Mutating a helical minibinder against a Rhizobiaceae host attachment protein

The surface that the binder covers on this host attachment protein from Rhizobiaceae is formed by neighbouring strands, their adjoining loops and a helix near the C-terminus. It offers a patch of aliphatic side chains bordered by charged residues and exposed backbone. The binder is a 65-residue minibinder of two helices joined by a loop. All structures here are computed, and every binding outcome is inferred from them rather than measured.

Target sequence: MSQTFAGRRGIAMKPRIPPDCWVVACNGGRALVMRNAGNAEHLNFIVMDSIIDLEPPTRMLGSDREGRVYQSVGNARSKVEQTDWHEQAEERFIDNIANKMSALARDKDINNLVLVAPPRALGRLRKQLAPHVQSLVSAELAKDLVKFEVSDIEKYFSG

Starting binder sequence: MDRDEELRRIEQDINRRINRLWDKMDYVESSGGDSPAAEARYERLQDLAQRLFRELYAVRQARRQ

A model of the two together, with the target as the first chain:
């Protein structure tokens, strides 16, 4: 049973963010890794890392790996790959975030993690986290909050 | 004295700088491609972002005292 939705997140409910809880807010091209240095009633998020997808699409796909992939697949897939290009780049970015969170969890005392991302990114992020990091996830929120100011993100969860 | 008002203005300025940085990073993504110069610019923008968020936290903590 992979029914993690058994928890009562409620469609309108916002997760509670306890002291020292880490919050990863991301979308397909940006991420903020935050930690609550306050408490659940008075949030105080520290941005521990900020990541933007400036993966040079041409370089990452055209210098070492893209060239070999395109050559092995040929022209028959070129139109399909162009249609899915943006989605593939977003997936690689989410995988990178998952890898960074797994490395960070080895270095920090993370006991509680909340994931915040649009539904597609949220599902992928959850699946790509290392198992020990997955066990730390206490809540998920299907929202794109990355572009808001930190104080606005805190207000969203305080409300 | 208006210490909190001064800190509020500083916090607002840092938030504006973060927003402009986001715009610059979007521009680099759309125009930079994969050259070594584009990678260097990306790294500088990432470093700047981390510094701005650290400054933002410091100002926010000062306002809470």
């Amino acid at each position: 049973m992979s029914q993690t939705f058994a928890g009562r997140r409620g469609i309108a409910m916002k997760p509670r963010i306890p002291p020292d809880c880490w919050v990863v807010a991301c979308n397909g091209g940006r991420a903020l890794v935050m930690r609550n240095a306050g408490n659940a009633e008075h949030l105080n998020f520290i941005v521990m890392d900020s990541i933007i997808d400036l993966e040079p699409p041409t370089r990452m796909l055209g210098s070492d790996r893209e060239g070999r992939v395109y050559q092995s697949v040929g022209n028959a897939r070129s139109k399909v790959e162009q249609t899915d290009w943006h989605e593939q780049a977003e997936e690689r970015f989410i995988d990178n975030i998952a890898n960074k969170m797994s490395a960070l969890a080895r270095d920090k005392d993370i006991n509680n993690l909340v994931l915040v991302a649009p539904p597609r990114a949220l599902g992928r992020l959850r699946k790509q986290l290392a198992p020990h990091v997955q066990s730390l996830v206490s809540a998920e929120l299907a929202k794109d909050l990355v572009k808001f100011e930190v104080s606005d993100i805190e207000k969203y969860f305080s409300g | 004295m208006d210490r909190d008002e001064e800190l509020r203005r500083i916090e607002q300025d840092i938030n504006r700088r973060i927003n402009r940085l986001w715009d610059k990073m979007d521009y680099v993504e759309s125009s930079g491609g994969d050259s070594p110069a584009a990678e260097a610019r990306y790294e500088r923008l990432q470093d700047l972002a981390q510094r701005l968020f650290r400054e933002l936290y410091a100002v926010r903590q000062a306002r809470r005292q």

In the starting model, the binder's first helix lies against the target's Glu149, Arg30 and Ile52, while its second runs from target Leu54 past Val47 and Val150 to Asn44. Each trial mutates the working design, meaning the best binder found up to that point.

Trial 1. With D26E, F53W and R64V in place, the binder plausibly binds worse than the starting design, according to the prediction. Binder Asp26, in the first helix, forms a salt bridge with target Arg30. In the second helix, Phe53 sits against target Leu32, Val47, Ser50 and Val150, while Arg64 pairs with target Glu154 and hydrogen-bonds to the backbone of Leu43. The variant cannot be placed reliably on the target. Tryptophan may crowd the patch and valine cannot form a salt bridge, but no single mutation can be blamed. All three are discarded.

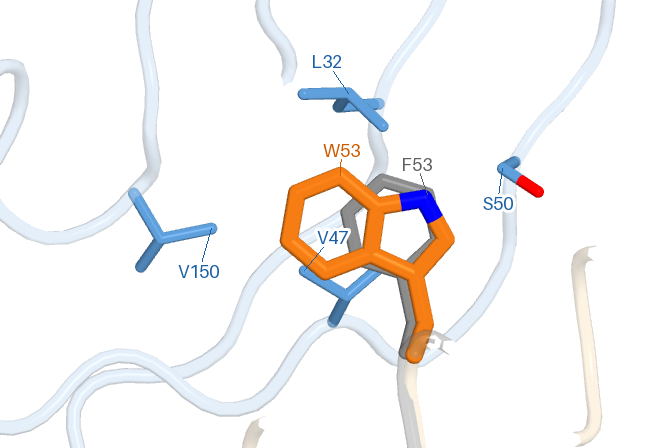
F53W laid onto the earlier pose beside target Leu32, Val47, Ser50 and Val150, with the old side chain gray, the new one orange and the target's residues blue. Only one of the repeated predictions is pictured each time, with dashes for its possible hydrogen bonds; the text goes by what most predictions agree on, which may be fewer bonds.

Trial 2. For N15Y, the predicted verdict is detrimental. Asn15, in the binder's first helix, rests against target Glu149 and hydrogen-bonds to it. With tyrosine there, no dependable pose emerges. A long aromatic side chain probably cannot reproduce the short reach of the amide, and Asn15 stays.

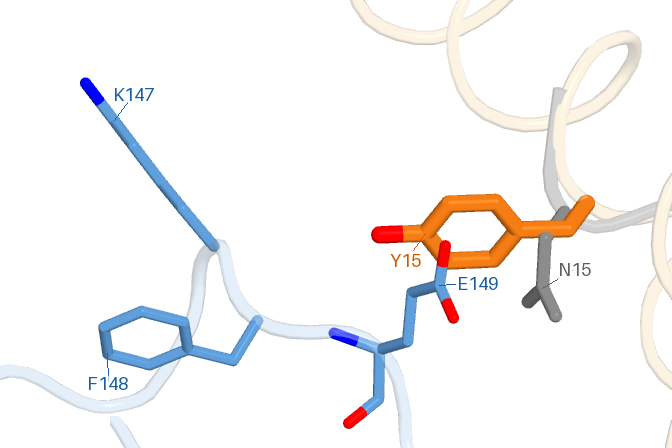
N15Y laid onto the earlier pose near target Lys147, Phe148 and Glu149.

Trial 3. The variant carrying D26S and R60M is predicted to lose affinity. Each mutation removes one half of a salt bridge: binder Asp26 pairs with target Arg30, and binder Arg60, in the second helix, pairs with target Glu154 while hydrogen-bonding to the backbone of Phe45. The variant's position on the target is uncertain, and either loss could be responsible. Neither mutation is kept.

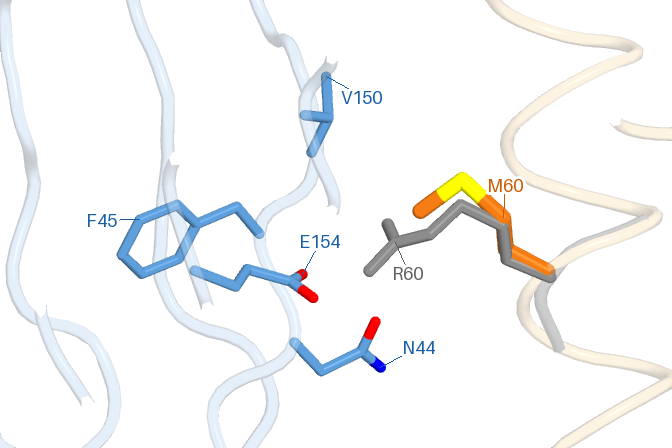
R60M laid onto the earlier pose near target Asn44, Phe45, Val150 and Glu154.

Trial 4. The computed effect of Y57W on binding, judged against the working design, is a large improvement. Tyr57, in the binder's second helix, lies against target Ile46 alone, whereas tryptophan also reaches Ala37, Asn44 and Phe45. The broader indole ring appears to cover surface that the phenol leaves unused. The binder shifts, and Asp34 in its loop gives up its packing against target Arg59, a loss the gain evidently outweighs. Y57W enters the working design.

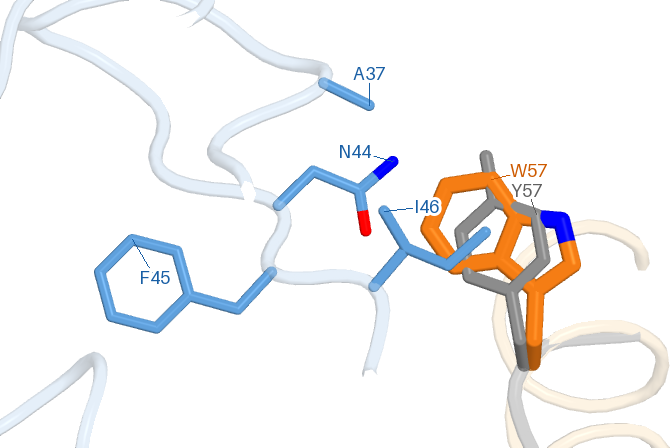
Y57W with target Ala37, Asn44, Phe45 and Ile46.

Trial 5. Against the target, the L56F variant is predicted to perform far worse than the working design. Binder Leu56, next to the new tryptophan, touches target Val150. Phenylalanine is also hydrophobic, yet the model finds no convincing arrangement for the complex. This contact seems to depend on side-chain shape, with little room for a rigid ring. Leu56 is retained.

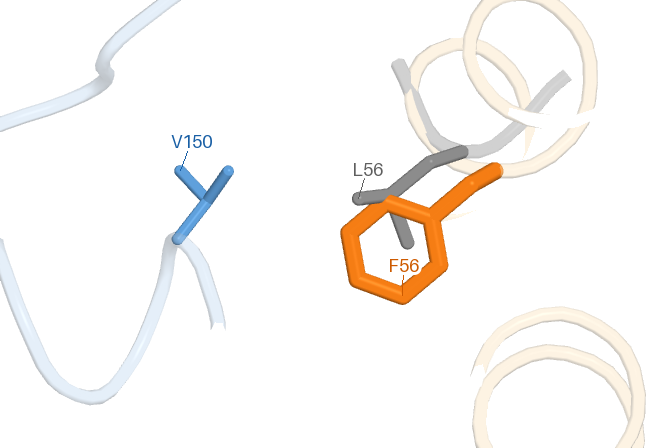
L56F laid onto the earlier pose beside target Val150.

Trial 6. F53V with Q61H makes what is likely, by prediction, a far poorer binder. Phe53 of the working design covers target Leu32, Val47 and Ser50, and Gln61, two helical turns later, hydrogen-bonds to target Asn44. The variant has no reliable pose. Valine may be too short to fill the patch, and histidine may miss the hydrogen bond, but the trial cannot separate these explanations. Both mutations are dropped.

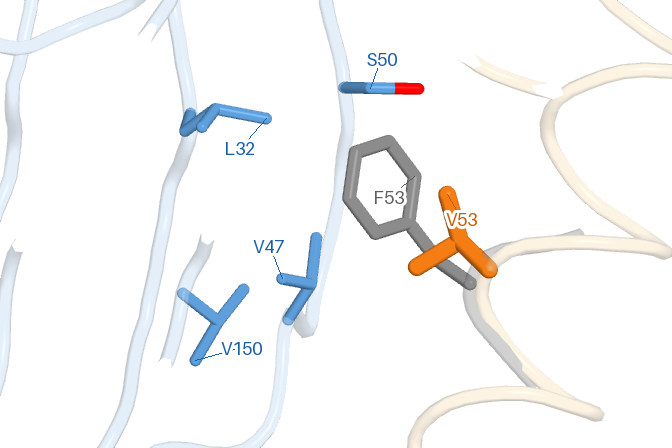
F53V laid onto the earlier pose near target Leu32, Val47, Ser50 and Val150.

Trial 7. With E29D, F53Y and L56I in place, the modelled binder plausibly binds far worse. Binder Glu29, late in the first helix, forms a salt bridge with target Arg30 in the current pose, and aspartate shortens its reach. Tyrosine adds a hydroxyl to the ring over target Leu32 and Val47, while isoleucine moves the branch point of the side chain facing target Val150. The variant cannot be positioned with confidence, leaving the cause unresolved, and the working design stands.

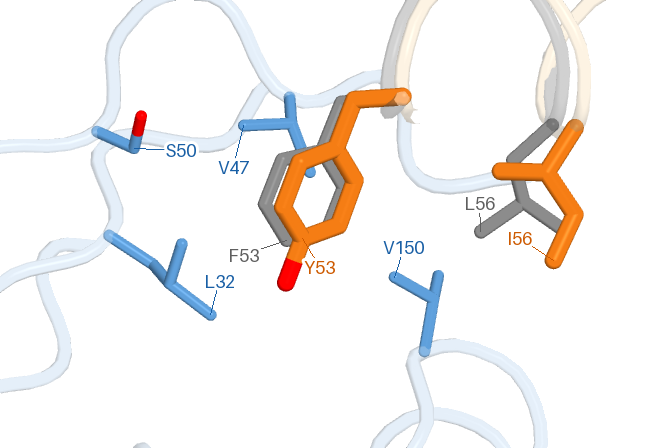
F53Y and L56I laid onto the earlier pose near target Leu32, Val47, Ser50 and Val150.

Trial 8. For E29M with R60L, the predicted verdict is strongly detrimental. Hydrophobic side chains replace the binder's charged partners for target Arg30 and Glu154, and leucine cannot supply the side-chain hydrogen bond to the backbone of target Phase45. No trustworthy pose results. As in trial 3, Arg60 is lost alongside another charge, so its own share is unclear. The pair is rejected.

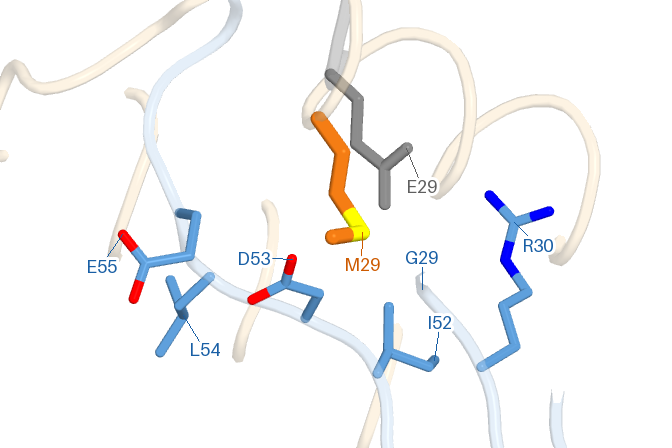
E29M laid onto the earlier pose near target Arg30, Ile52, Asp53, Leu54 and Glu55.

Trial 9. The Y42I variant is expected to keep about the same affinity. Tyr42, early in the binder's second helix, leans on target Leu54 and hydrogen-bonds to the backbone of target Ile52. Isoleucine preserves the Leu54 contact but cannot make that bond. Binder Gln46 now bonds to the Ile52 backbone instead, which may compensate. With no clear gain, Tyr42 stays.

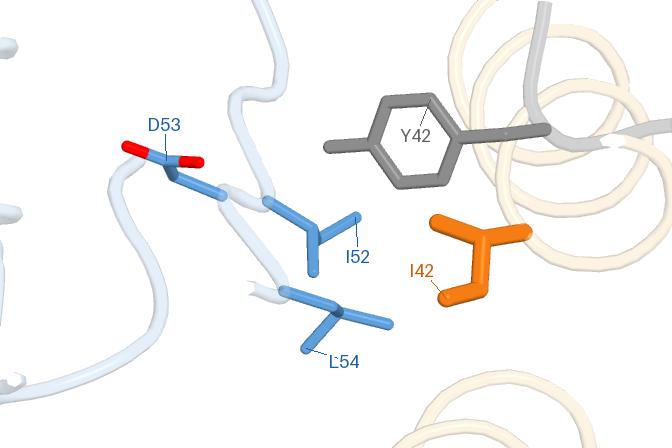
Y42I with target Ile52, Asp53 and Leu54.

Trial 10. The computed effect of Y42N on binding is essentially neutral. Asparagine also touches target Leu54 and loses the bond to the Ile52 backbone, this time with no replacement appearing. The tyrosine's hydrogen bond therefore seems dispensable, and the position tolerates aromatic, aliphatic and polar side chains. The working design is unchanged.

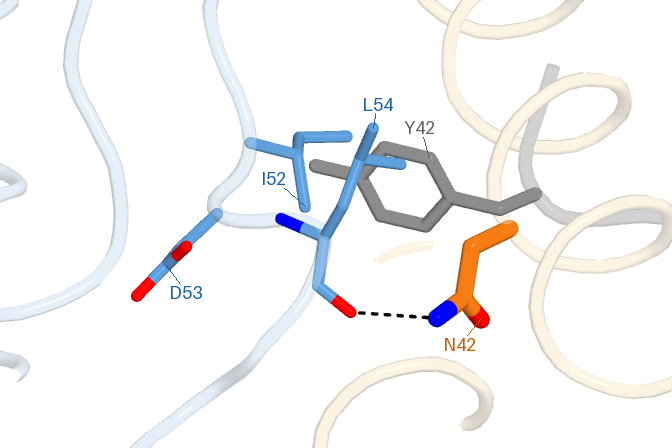
Y42N with target Ile52, Asp53 and Leu54.

Trial 11. The R60M variant is predicted to perform far worse than the working design. Methionine is long and flexible like arginine, but lacks the guanidinium group that links the binder to both target Glu154 and the Phe45 backbone. The complex no longer takes a well-defined pose. Because the mutation comes alone, it suggests that these polar links anchor the second helix, and that losing them could have been enough to explain trials 3 and 8. Arg60 remains.

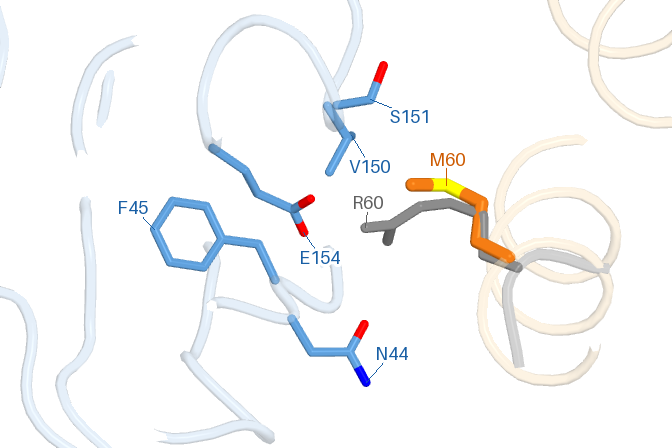
R60M laid onto the earlier pose near target Asn44, Phe45, Val150, Ser151 and Glu154.

Trial 12. M25A, D34L and F53Y together make what is likely, by prediction, a better binder. The pose shifts, and binder Tyr53 keeps the phenylalanine's contacts with target Leu32, Val47 and Ser50 while also reaching Val150. In the first helix, Met25 lay against target Ile52, whereas Ala25 meets Leu54. In the binder's loop, Asp34 only grazed target Pro56 and Met60, and Leu34 makes no persistent contact. The gain cannot be assigned to one mutation, but tyrosine is evidently acceptable here, which points to its companions or the combination as the problem in trial 7. All three are carried forward.

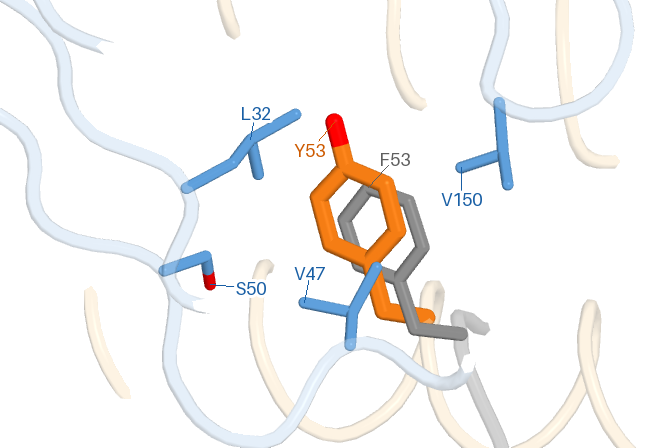
F53Y with target Leu32, Val47, Ser50 and Val150.

Trial 13. With W22Y and E29K in place, the modelled binder plausibly binds better. Tyr22, in the first helix, maintains the tryptophan's packing against target Arg30 and Ile52, though a backbone hydrogen bond to Arg30 disappears. Binder Glu29, which since the last shift merely brushes target Glu55, becomes a lysine lying against target Pro57. A positive charge may suit the neighbourhood of the target's acidic Asp53 and Glu55, although no salt bridge is seen and the two mutations are not tested separately. Both join the working design.

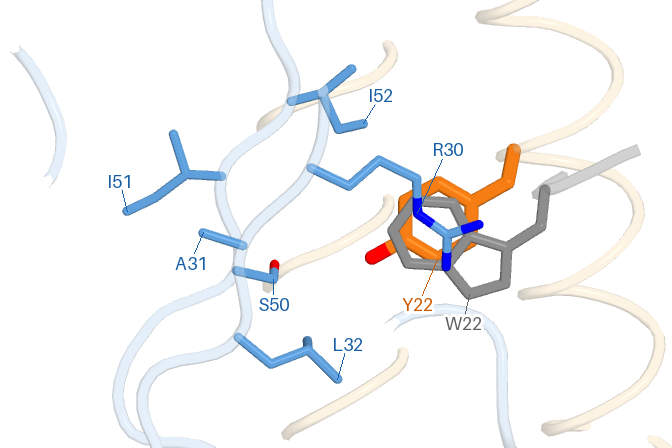
W22Y with target Arg30, Leu32, Ser50 and Ile52.

Trial 14. For Y53R, the predicted verdict is strongly detrimental. Binder Tyr53 covers the largely nonpolar patch of target Leu32, Val47, Ser50 and Val150, and the arginine variant cannot be placed with any certainty. Trading a flat ring for a flexible, charged chain probably sacrifices packing and brings a charge into poorly suited surroundings. Tyr53 is kept.

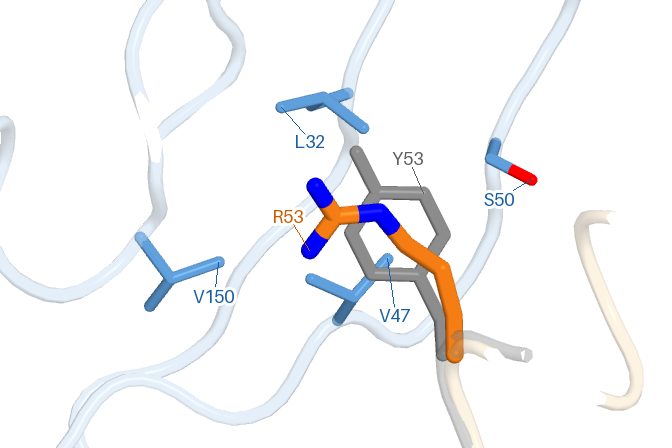
Y53R laid onto the earlier pose near target Leu32, Val47, Ser50 and Val150.

Trial 15. The variant carrying N15V and R60Y is predicted to lose much of its affinity. Binder Val15 still touches target Glu149 but cannot hydrogen-bond to it. The binder takes a different pose, in which Tyr60 abandons the arginine's links to target Phe45 and Glu154 and occupies the Leu32, Val47, Ser50 and Val150 patch previously held by Tyr53. This fits the idea that Arg60 keeps the helix in register, though N15V may contribute. Neither mutation is adopted.

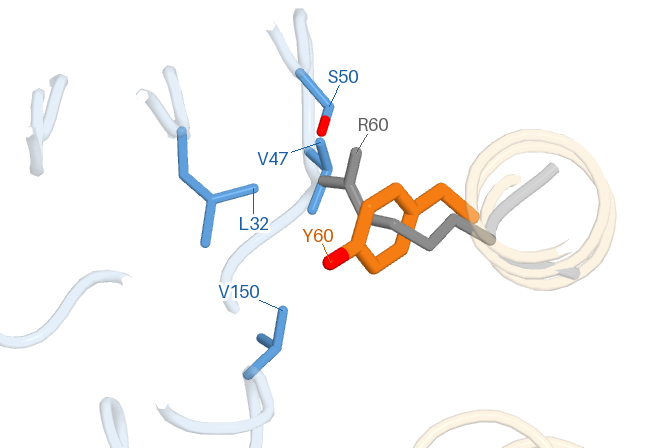
R60Y with target Leu32, Val47, Ser50 and Val150, the old binder laid onto the new pose.

Trial 16. The computed effect of P36D on binding is about neutral. At the start of the binder's second helix, neither proline nor aspartate makes a lasting contact with the target, which probably explains the indifference. Pro36 stays.

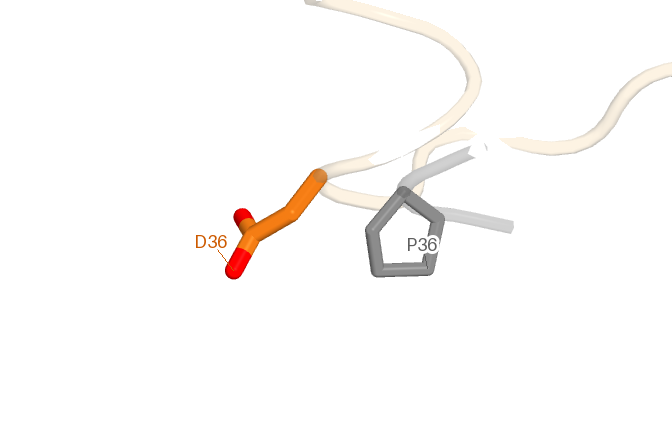
P36D, with no target residue close enough to be drawn.

The best design overall is the one from trial 13, which carries W22Y, M25A, E29K, D34L, F53Y and Y57W. It is predicted to bind far better than the starting design, with a confidently modelled interface. In its final model, binder Ala25 rests on target Ile52 and binder Leu34 on target Pro56.

Final binder sequence: MDRDEELRRIEQDINRRINRLYDKADYVKSSGGLSPAAEARYERLQDLAQRLYRELWAVRQARRQ

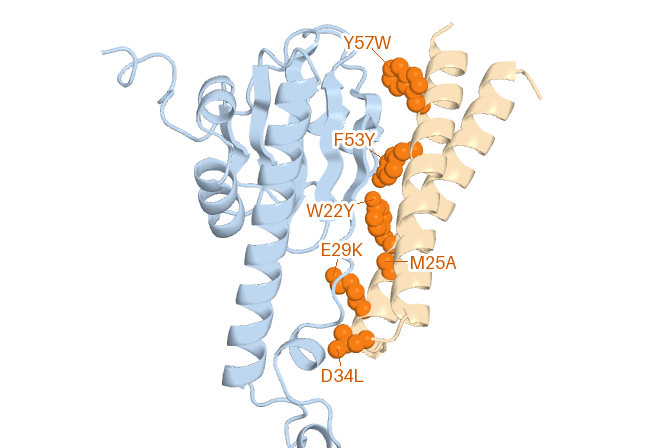
The whole final complex, with the target pale blue, the binder pale orange and the side chains that differ from the start shown as orange spheres.

Against this target, the predictions favor a second helix with a hydrophobic centre and polar anchors beside it. Binder position 57 does best with tryptophan spread over target Ala37, Asn44, Phase45 and Ile46. Position 53 suits tyrosine or phenylalanine over target Leu32, Val47, Ser50 and Val150, and position 56 suits leucine against Val150. Position 60 calls for arginine, linking target Glu154 to the Phe45 backbone. Binder Gln61 and Arg64 add polar contacts around target Asn44, though neither is tested alone.

On the first helix, the predictions favor asparagine at position 15 against target Glu149 and, as a pair, Tyr22 over target Arg30 and Ile52 with Lys29 beside target Pro57. Binder positions 36 and 42 appear forgiving. The changes to avoid are a positive charge at position 53, an aromatic ring at 15 or 56, and a hydrophobic replacement for Arg60.